# A nanobody against a Sel1 repeat-containing protein

The starting design is a 113-residue nanobody that sits across helices and loops of its target, a Sel1 repeat-containing protein from Pseudomonadota.

Target sequence: MLRRLSFCMLLLAGAVNAAPIDDALRQYDGGQYEVAAKQLAPLAEGGNAVAQERLAVMYFYGRGVPEDEDKALQWARRSADQGNLDAMYFIGNMYVFGDRLPKSVQDPDQEAARWYFEAARKGHADAEYGLGLLFLAGKGVVQDQEEAMRWIRSAADHGHAGARSFLGGPKGAGH

Starting nanobody: DVQLVESGGGLVQPGGSLRLSCAASESLLSLGRMAWYRQGPGEQRELVAVIADELLSAYADSVKGRFTISRDNAKNMVYLLMSNLRPEDTAVYYCNRPRGEPWGQGTQVTVSS

Here is the predicted structure of the unmutated complex.
Amino acid sequence: MLRRLSFCMLLLAGAVNAAPIDDALRQYDGGQYEVAAKQLAPLAEGGNAVAQERLAVMYFYGRGVPEDEDKALQWARRSADQGNLDAMYFIGNMYVFGDRLPKSVQDPDQEAARWYFEAARKGHADAEYGLGLLFLAGKGVVQDQEEAMRWIRSAADHGHAGARSFLGGPKGAGH
Amino acid sequence: DVQLVESGGGLVQPGGSLRLSCAASESLLSLGRMAWYRQGPGEQRELVAVIADELLSAYADSVKGRFTISRDNAKNMVYLLMSNLRPEDTAVYYCNRPRGEPWGQGTQVTVSS
């Protein structure tokens, strides 16, 4: 009899705490970036991998916070260490497109390829496309058109619109 | 000094399309990465899109799937094709190297509501 009452109270407590990340993402999607950043910060500090990834993106683009590539990479790494594929892909983007790089990195394009590969091998479509393009260009990897097309086709199969457009264009048609 | 001249802005209806152009005074191969930024009324300038070469690009979430950045290295031109425009896209658009200075005059895009 007493165990049933304890179970009911646990359910109520759990339901009350479910909203904070959804609220922050709703603010982000609604364009309320300063509010979203303030809501995401404590969630990211508490270990929420989605909040960490979103905050990293916000620091990279200067949305709701002043642009800071160092903070962007720090948050993205914490999220990726928890297995967040979007964060792995985003770290790859930071090595391709960012201006500030860790001093320990000798070849940023190679680091980008490694991070894209970690997400791509698990089916992350944006990372598959990014990795395919690195192989096509020979950036960070030895140039390989067959490897490039395998990744680009895989991205297209996973719904990547840019990969589908690439395959229908002049450069894709030559395979 | 590198000069980057933006053009192609204008007034468009929601759902419309517009193509922005950026003429560079130097070789794009020498400049490297190129980007489009925008600044709305009373807002901070934000990165919209970045391109590393003719193939590699990335976009802010708010424009992904609607905007396409491209470059023509032979013409020293960077482009931003904007489709399905929304009132929230109203801003002055600037072309530059990522986090580069100085900034040009920009080109005004106004999406009427």

Numbering runs sequentially along each chain and follows no antibody scheme. The binder's CDR2 gathers around target Phe97 and reaches toward Leu133, Leu134 and Lys139. Its framework meets target Tyr61 and Arg63, while CDR1 contributes Arg33 beside Phe97 and CDR3 pairs Arg99 with target Glu67 and Glu69.

Structures and outcomes alike are computational: a model's view of the interface, not an assay, decides each verdict. Each step starts from the best design so far and is compared with it, and only improvements are carried forward.

## The charged contacts of CDR2 and CDR3

Step 1. What does Asp53Ser do in CDR2?

Prediction: The variant is a much poorer predicted binder. Binder Asp53 forms a salt bridge with target Lys139, which a neutral serine cannot replace. That pairing may help anchor the starting design, but the variant has no reliable modelled position in which to check this.

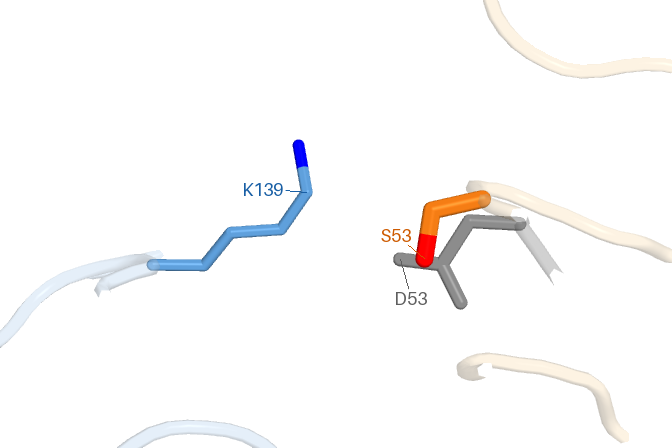
Asp53Ser beside target Lys139, with the old side chain in gray, the new one in orange and the target in blue. In every panel, a dashed line is a polar contact in that particular model; the text goes by what most predictions agree on, which may be fewer bonds.

Step 2. How does Gly100Arg in CDR3 fare?

Prediction: It is predicted to bind more tightly, and the mutation is kept. The glycine has no lasting contact with the target, whereas the arginine forms a salt bridge with target Asp99. A long, positive side chain plausibly suits this acidic spot on a target loop.

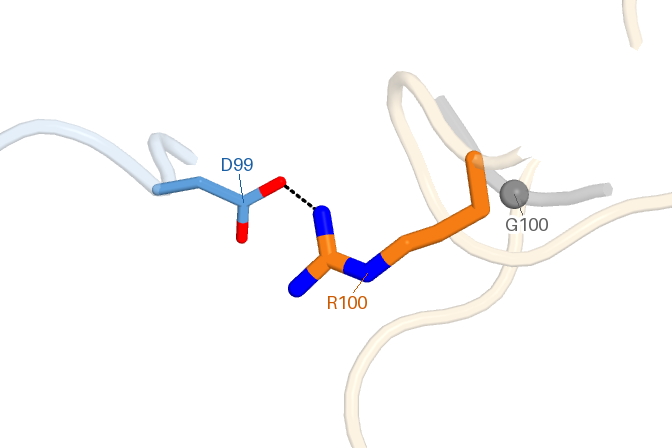
Gly100Arg shown with target Asp99.

## The surface around target Phe97

Step 3. What follows from Ala58Ile in CDR2?

Prediction: Predicted binding is about the same, so Ala58 stays. Isoleucine keeps alanine's contact with target Phe97 and also reaches Phe60, but binder Leu56 loses its contact with target Val96. The gain and loss in hydrophobic packing may cancel.

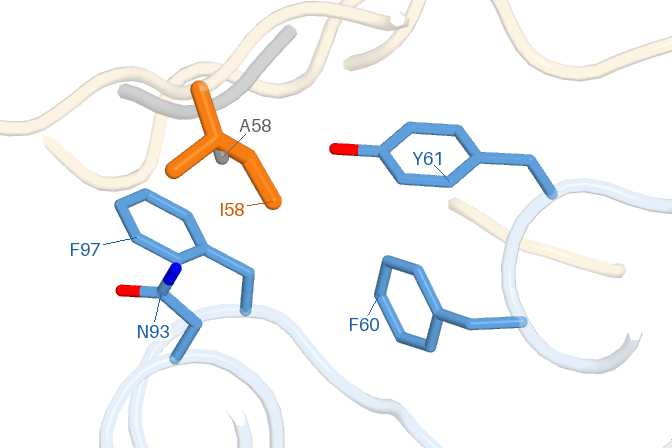
Ala58Ile among target Phe60, Tyr61, Asn93 and Phe97.

Step 4. What happens when Arg33Thr, Leu56Val and Tyr59Trp come together?

Prediction: This combination is predicted to bind far more weakly. Before the change, binder Arg33 hydrogen-bonds to the target backbone from Val96 to Gly98, lies against Phe97 and pairs with Asp99. Binder Leu56 touches target Val96, Phe97, Leu133, Leu134 and Lys139, and binder Tyr59 makes a backbone hydrogen bond to target Tyr61. Threonine and valine may be too short for their roles, but the variant cannot be placed with confidence and no single mutation can be blamed.

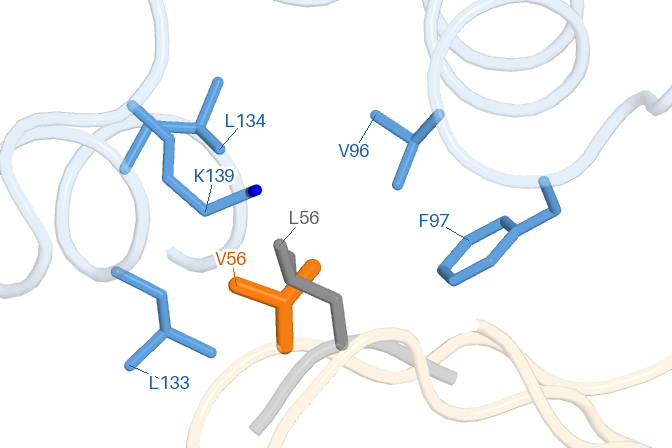
Leu56Val with target Val96, Phe97, Leu133, Leu134 and Lys139.

Step 5. What about Arg33Phe in CDR1 with Pro98Arg in CDR3?

Prediction: The pair makes a much poorer predicted binder. Phenylalanine offers neither the charge nor the side-chain hydrogen bonds of binder Arg33, and a bulky arginine replaces a proline that only grazes target Asp99. Either could upset the fit, and the modelled complex is too uncertain to show new contacts.

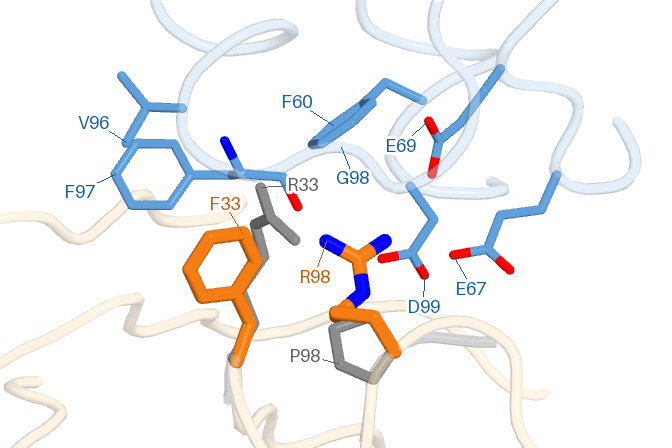
Arg33Phe and Pro98Arg laid onto the earlier design's pose, near target Val96, Phe97, Gly98 and Asp99.

Step 6. How do Leu29Ala, Arg33Lys and Ser57Thr affect the design?

Prediction: They give a better predicted binder, and all three carry forward. Binder Lys33 still rests on target Phe97 and bonds to the Gly98 backbone, though it lacks arginine's other hydrogen bonds and salt bridge. Binder position 29 has no stable target contact either way, and position 57 continues to brush Phe97. Elsewhere, binder Leu55 gains packing against target Leu133. That may help, but the gain cannot be assigned to one mutation.

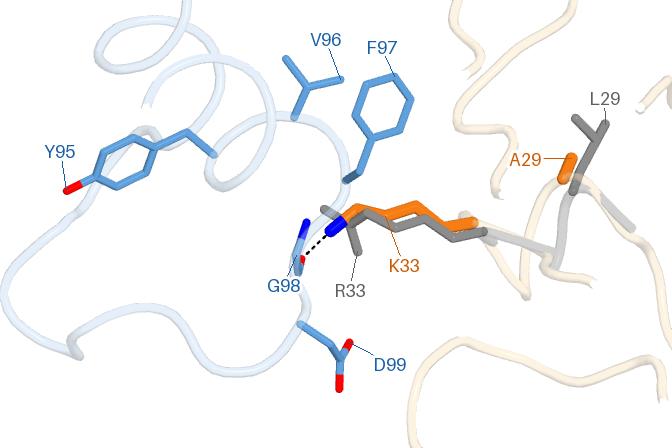
Arg33Lys and Leu29Ala with the target stretch from Tyr95 to Asp99.

Step 7. What is the effect of Lys33Arg with Ala58Asn?

Prediction: The design is predicted to bind much more weakly. Binder Arg33 bonds to the backbone of target Tyr95, Val96 and Gly98, and binder Asn58 adds a hydrogen bond to target Tyr61 while still touching Phe97. Binder Glu46, however, loses its packing against target Arg63. Burying a polar amide beside an aromatic ring may be costly, but the contacts do not explain so large a drop.

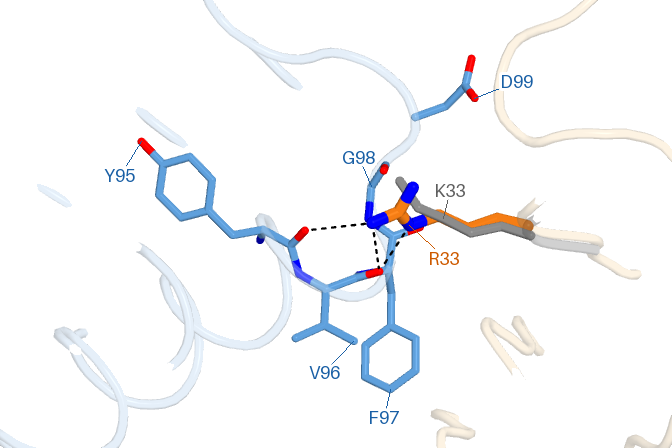
Lys33Arg beside target Tyr95, Val96, Phe97, Gly98 and Asp99.

Step 8. Where do Tyr59Arg and Pro98Ala lead?

Prediction: The variant is predicted to bind more tightly and becomes the best design so far. Binder position 59 keeps its hydrogen bond to target Tyr61, which uses the backbone and so does not require tyrosine. Binder Ala98 settles against target Asp99, which proline only skims. Two contacts disappear: binder Arg99's bond to the target Phe60 backbone and binder Arg100's salt bridge with Asp99. Removing proline may let CDR3 sit more comfortably, although the two mutations are not separated.

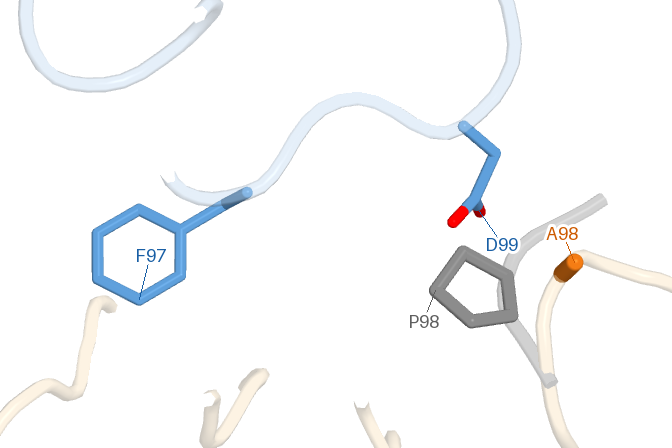
Pro98Ala near target Phe97 and Asp99.

Step 9. What do Lys33His and Thr57Ile do together?

Prediction: A much poorer predicted binder results. Histidine is shorter than lysine and mostly uncharged, so it may fail to reach the backbone of target Gly98. Isoleucine removes a hydroxyl from a position with only glancing contact to target Phe97. With no dependable placement of the variant, the cause stays open.

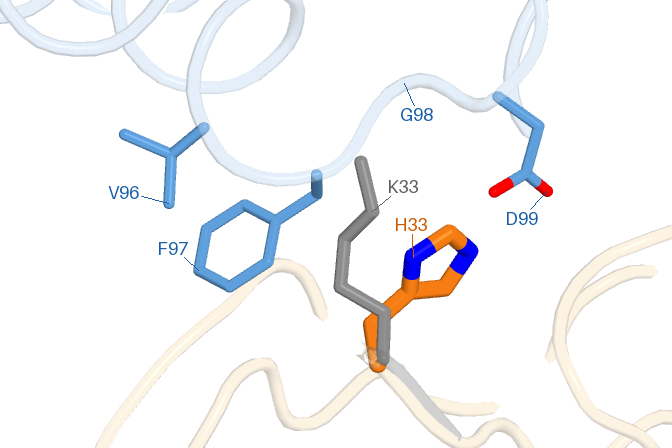
Lys33His laid onto the earlier design's pose, with target Val96, Phe97, Gly98 and Asp99.

Step 10. How does the design respond to Val50Gln in CDR2?

Prediction: It is predicted to bind far more weakly. Glutamine touches target Phe97 as valine does and adds a hydrogen bond to its backbone. Yet binder Leu56 comes away from Phe97, and binder Gln44 from target Pro66. This lone mutation suggests that a compact hydrophobic side chain here supports the surrounding packing, which an extra hydrogen bond does not replace.

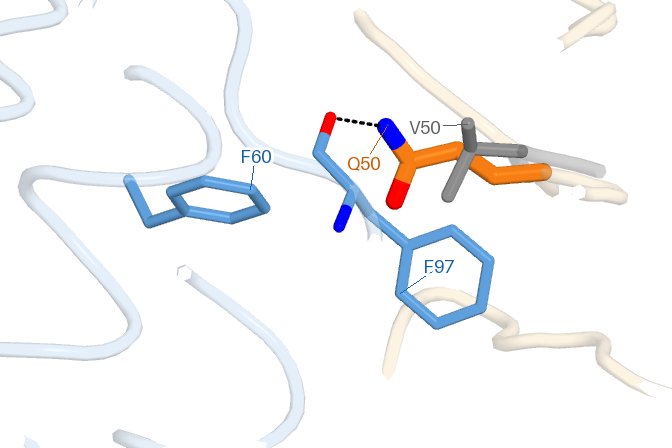
Val50Gln with target Phe60 and Phe97.

Step 11. What comes of combining Lys33Arg, Ala58Ile and Ala98Pro?

Prediction: The combination is a poorer predicted binder. Binder Arg33 and Arg100 regain salt bridges with target Asp99, binder Arg99 again bonds to the target Phe60 backbone, and Ile58 reaches target Phe60 and Asn93 as well as Phe97. Against this, binder Pro98 hardly meets Asp99, and binder Gln44 and Leu55 lose target Pro66 and Phe166 respectively. Extra salt bridges do not ensure a gain, and the contacts single out no culprit.

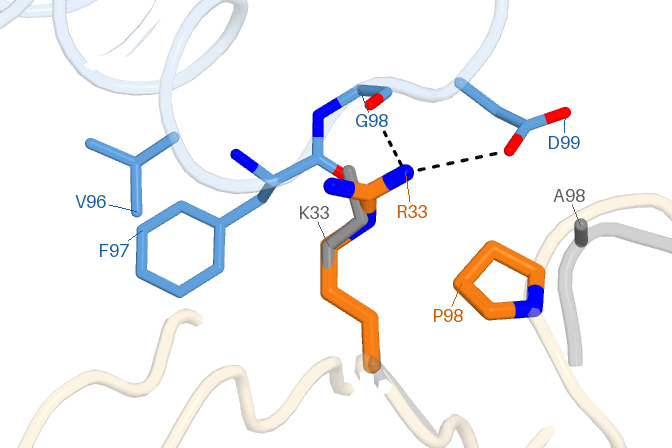
Lys33Arg and Ala98Pro around target Val96, Phe97, Gly98 and Asp99.

## The CDR2 strand and the CDR3 edge

Step 12. What changes with Thr57Val and Arg99Leu?

Prediction: Predicted binding hardly moves, and neither mutation is kept. Valine, like threonine, only brushes target Phe97. Binder Leu99 gives up the salt bridge with target Glu67 but still lies against it. It also replaces a close approach of like charges at target Arg100 with packing and a backbone hydrogen bond, which may offset the loss.

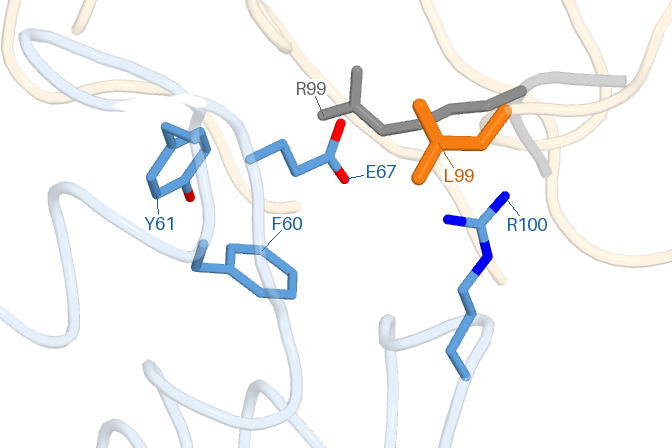
Arg99Leu among target Phe60, Tyr61, Glu67 and Arg100.

Step 13. How does Thr57Ser fare alongside Ala58Ile?

Prediction: This is a better predicted binder, so both mutations carry forward. Binder Ile58 packs against target Asn93 as well as Phe97, while binder Ser57 stays at the margin of Phe97 and binder Leu55 loses target Phe166. Isoleucine may fill space that alanine leaves open. Since it is neutral in step 3 and part of a poorer combination in step 11, any benefit seems to depend on the surrounding residues.

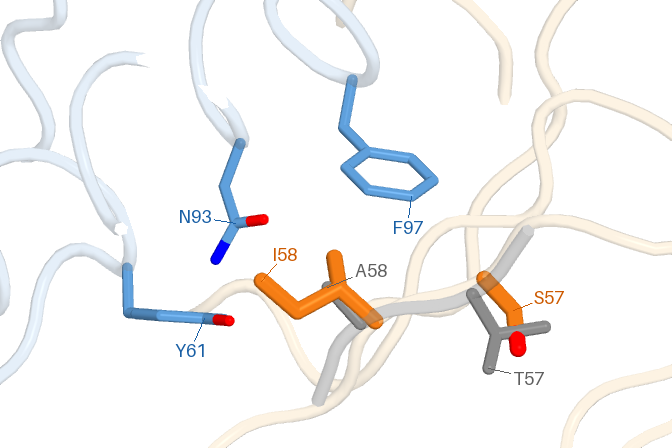
Ala58Ile and Thr57Ser with target Tyr61, Asn93 and Phe97.

Step 14. What does Ser57Leu do on its own?

Prediction: The variant is predicted to bind much more weakly. Both side chains scarcely reach target Phe97, and the losses lie elsewhere: binder Asp53 parts from target Lys139, binder Ile58 from target Asn93, and binder Ser62 from target Arg63. This suggests a shift in how the nanobody sits, though the local contacts do not show why leucine would cause it.

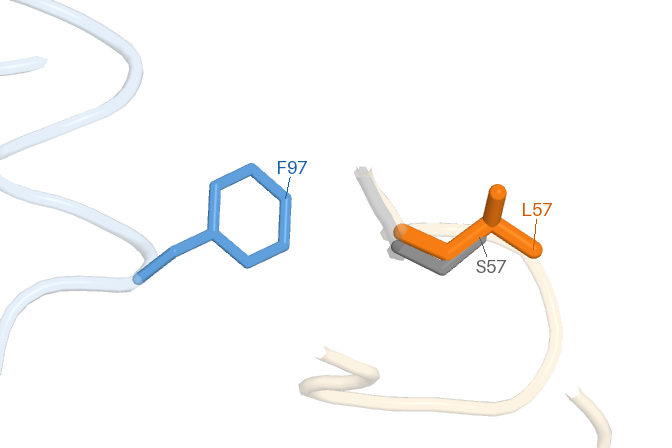
Ser57Leu next to target Phe97.

Step 15. What is the result of Asp53Asn, Leu56Arg and Arg59Tyr?

Prediction: Together they make a poorer predicted binder. Binder Asn53 loses the salt bridge with target Lys139. Binder Arg56 retains packing with target Phe97, Leu133 and Leu134 and pairs with Asp109, but no longer touches Lys139. Position 59 keeps its backbone bond, while binder Ile58 and Asp61 lose packing with target Asn93 and Tyr28 respectively. Removing a negative charge and adding a positive one near Lys139 may both contribute.

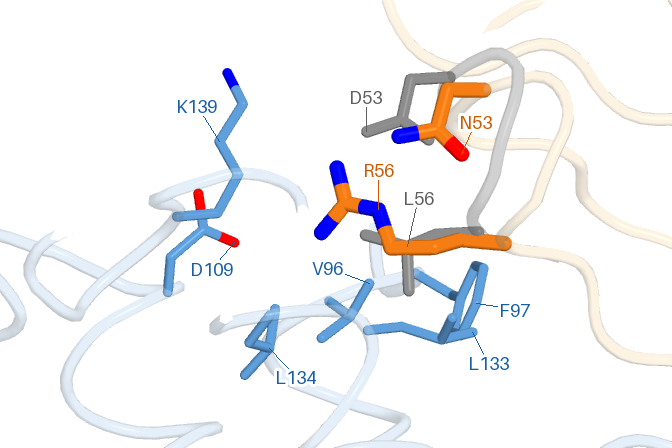
Leu56Arg and Asp53Asn with target Phe97, Asp109, Leu133, Leu134 and Lys139.

Step 16. What happens with Ser57Asn and Ala98Asn?

Prediction: The pair is predicted to bind more weakly. Local contacts look unchanged, with binder Asn57 skimming target Phe97 and binder Asn98 resting on target Asp99. The salt bridge from binder Asp53 to target Lys139 is lost, so the cost may be indirect and could come from either mutation.

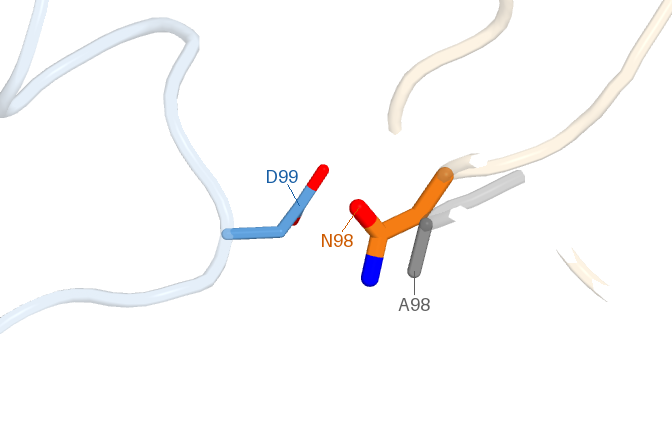
Ala98Asn beside target Asp99.

Step 17. How do three aromatic mutations, Leu55Phe, Ser57Tyr and Arg99Trp, turn out?

Prediction: Predicted binding is essentially level, and they are not retained. Binder Phe55 trades leucine's packing against target Leu136 and Lys171 for a faint touch on Leu133, and binder Tyr57 only grazes Phe97. Binder Trp99 loses arginine's salt bridges with target Glu67, Glu69 and Asp99, but stays against Glu67 and makes a backbone hydrogen bond to Asp99. Binder Asp53 also parts from target Lys139. The contacts do not explain why these losses cost so little.

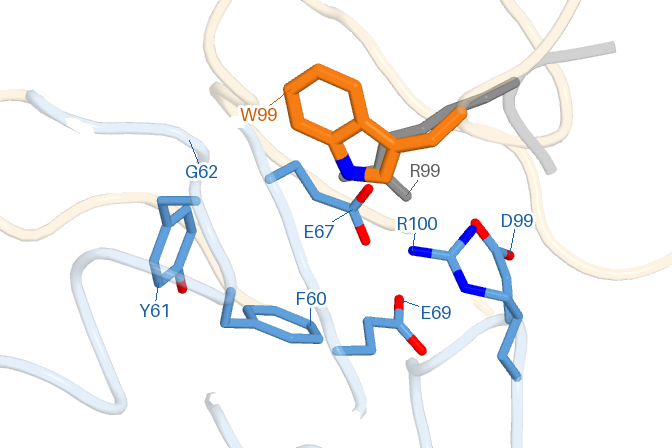
Arg99Trp near target Phe60, Glu67, Glu69, Asp99 and Arg100.

Step 18. What do Val50Trp, Ala52Phe and Ile58Met do in CDR2?

Prediction: The design becomes a far poorer predicted binder. All three original side chains press against target Phe97, and two large rings could crowd the space it occupies. This remains an inference, since no trustworthy arrangement emerges and the mutations come together.

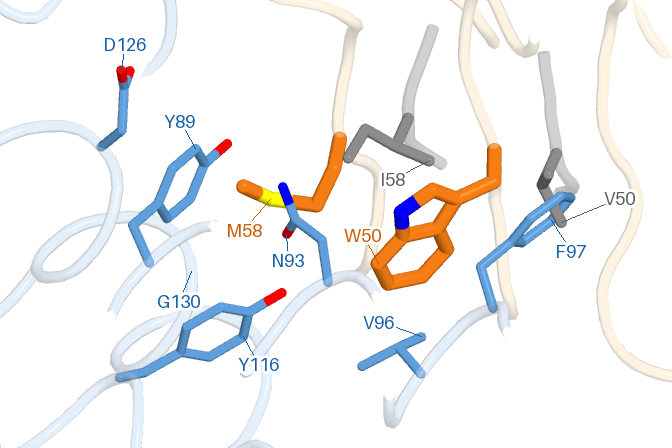
Ile58Met and Val50Trp with target residues including Asn93, Val96 and Phe97.

## The whole interface

The best design overall comes from step 13 and carries Leu29Ala, Arg33Lys, Ala58Ile, Tyr59Arg, Pro98Ala and Gly100Arg. It is predicted to bind much more tightly than the start, with a confidently modelled interface.

Final nanobody: DVQLVESGGGLVQPGGSLRLSCAASESLASLGKMAWYRQGPGEQRELVAVIADELLSIRADSVKGRFTISRDNAKNMVYLLMSNLRPEDTAVYYCNRARREPWGQGTQVTVSS

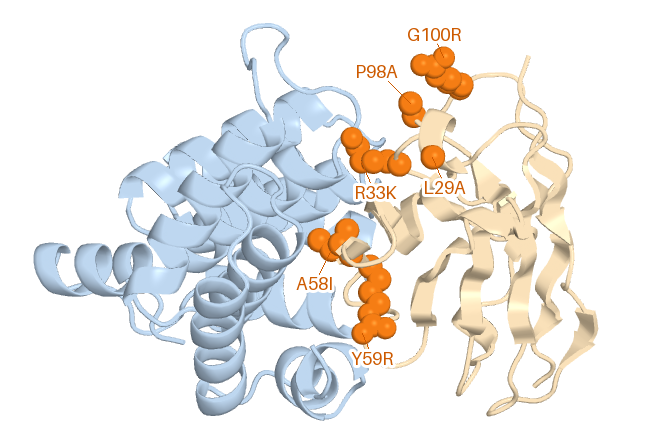
The final complex, with the target in pale blue, the binder in pale orange and side chains that differ from the start as orange spheres.

The predictions favor a binder that cradles target Phe97 with aliphatic side chains: Val50, Ala52, Leu56 and, in a suitable setting, Ile58. Binder Lys33 completes this group, and a long, positive side chain occupies that position in every retained design. To one side, binder Leu55 and Leu56 cover the target's leucine patch, and Asp53 pairs with target Lys139, a bridge that appears useful though not indispensable. To the other, binder Leu47, Ala60, Asp61, Ser62 and the backbone of Arg59 hold the area around target Tyr61, Arg63 and Tyr28.

In CDR3, the predictions favor a small Ala98 against target Asp99, introduced together with Arg59 in CDR2. Binder Arg100 helps when first added, although its salt bridge does not persist, and binder position 99 tolerates leucine or tryptophan in the combinations tried.

The clearest changes to avoid are Val50Gln, Asp53Ser and Ser57Leu, each very costly to predicted binding on its own. With less certainty, because they come only in combinations, the predictions also disfavor threonine, histidine or phenylalanine at binder position 33, valine or arginine at 56, asparagine at 58, and large rings at 50 and 52.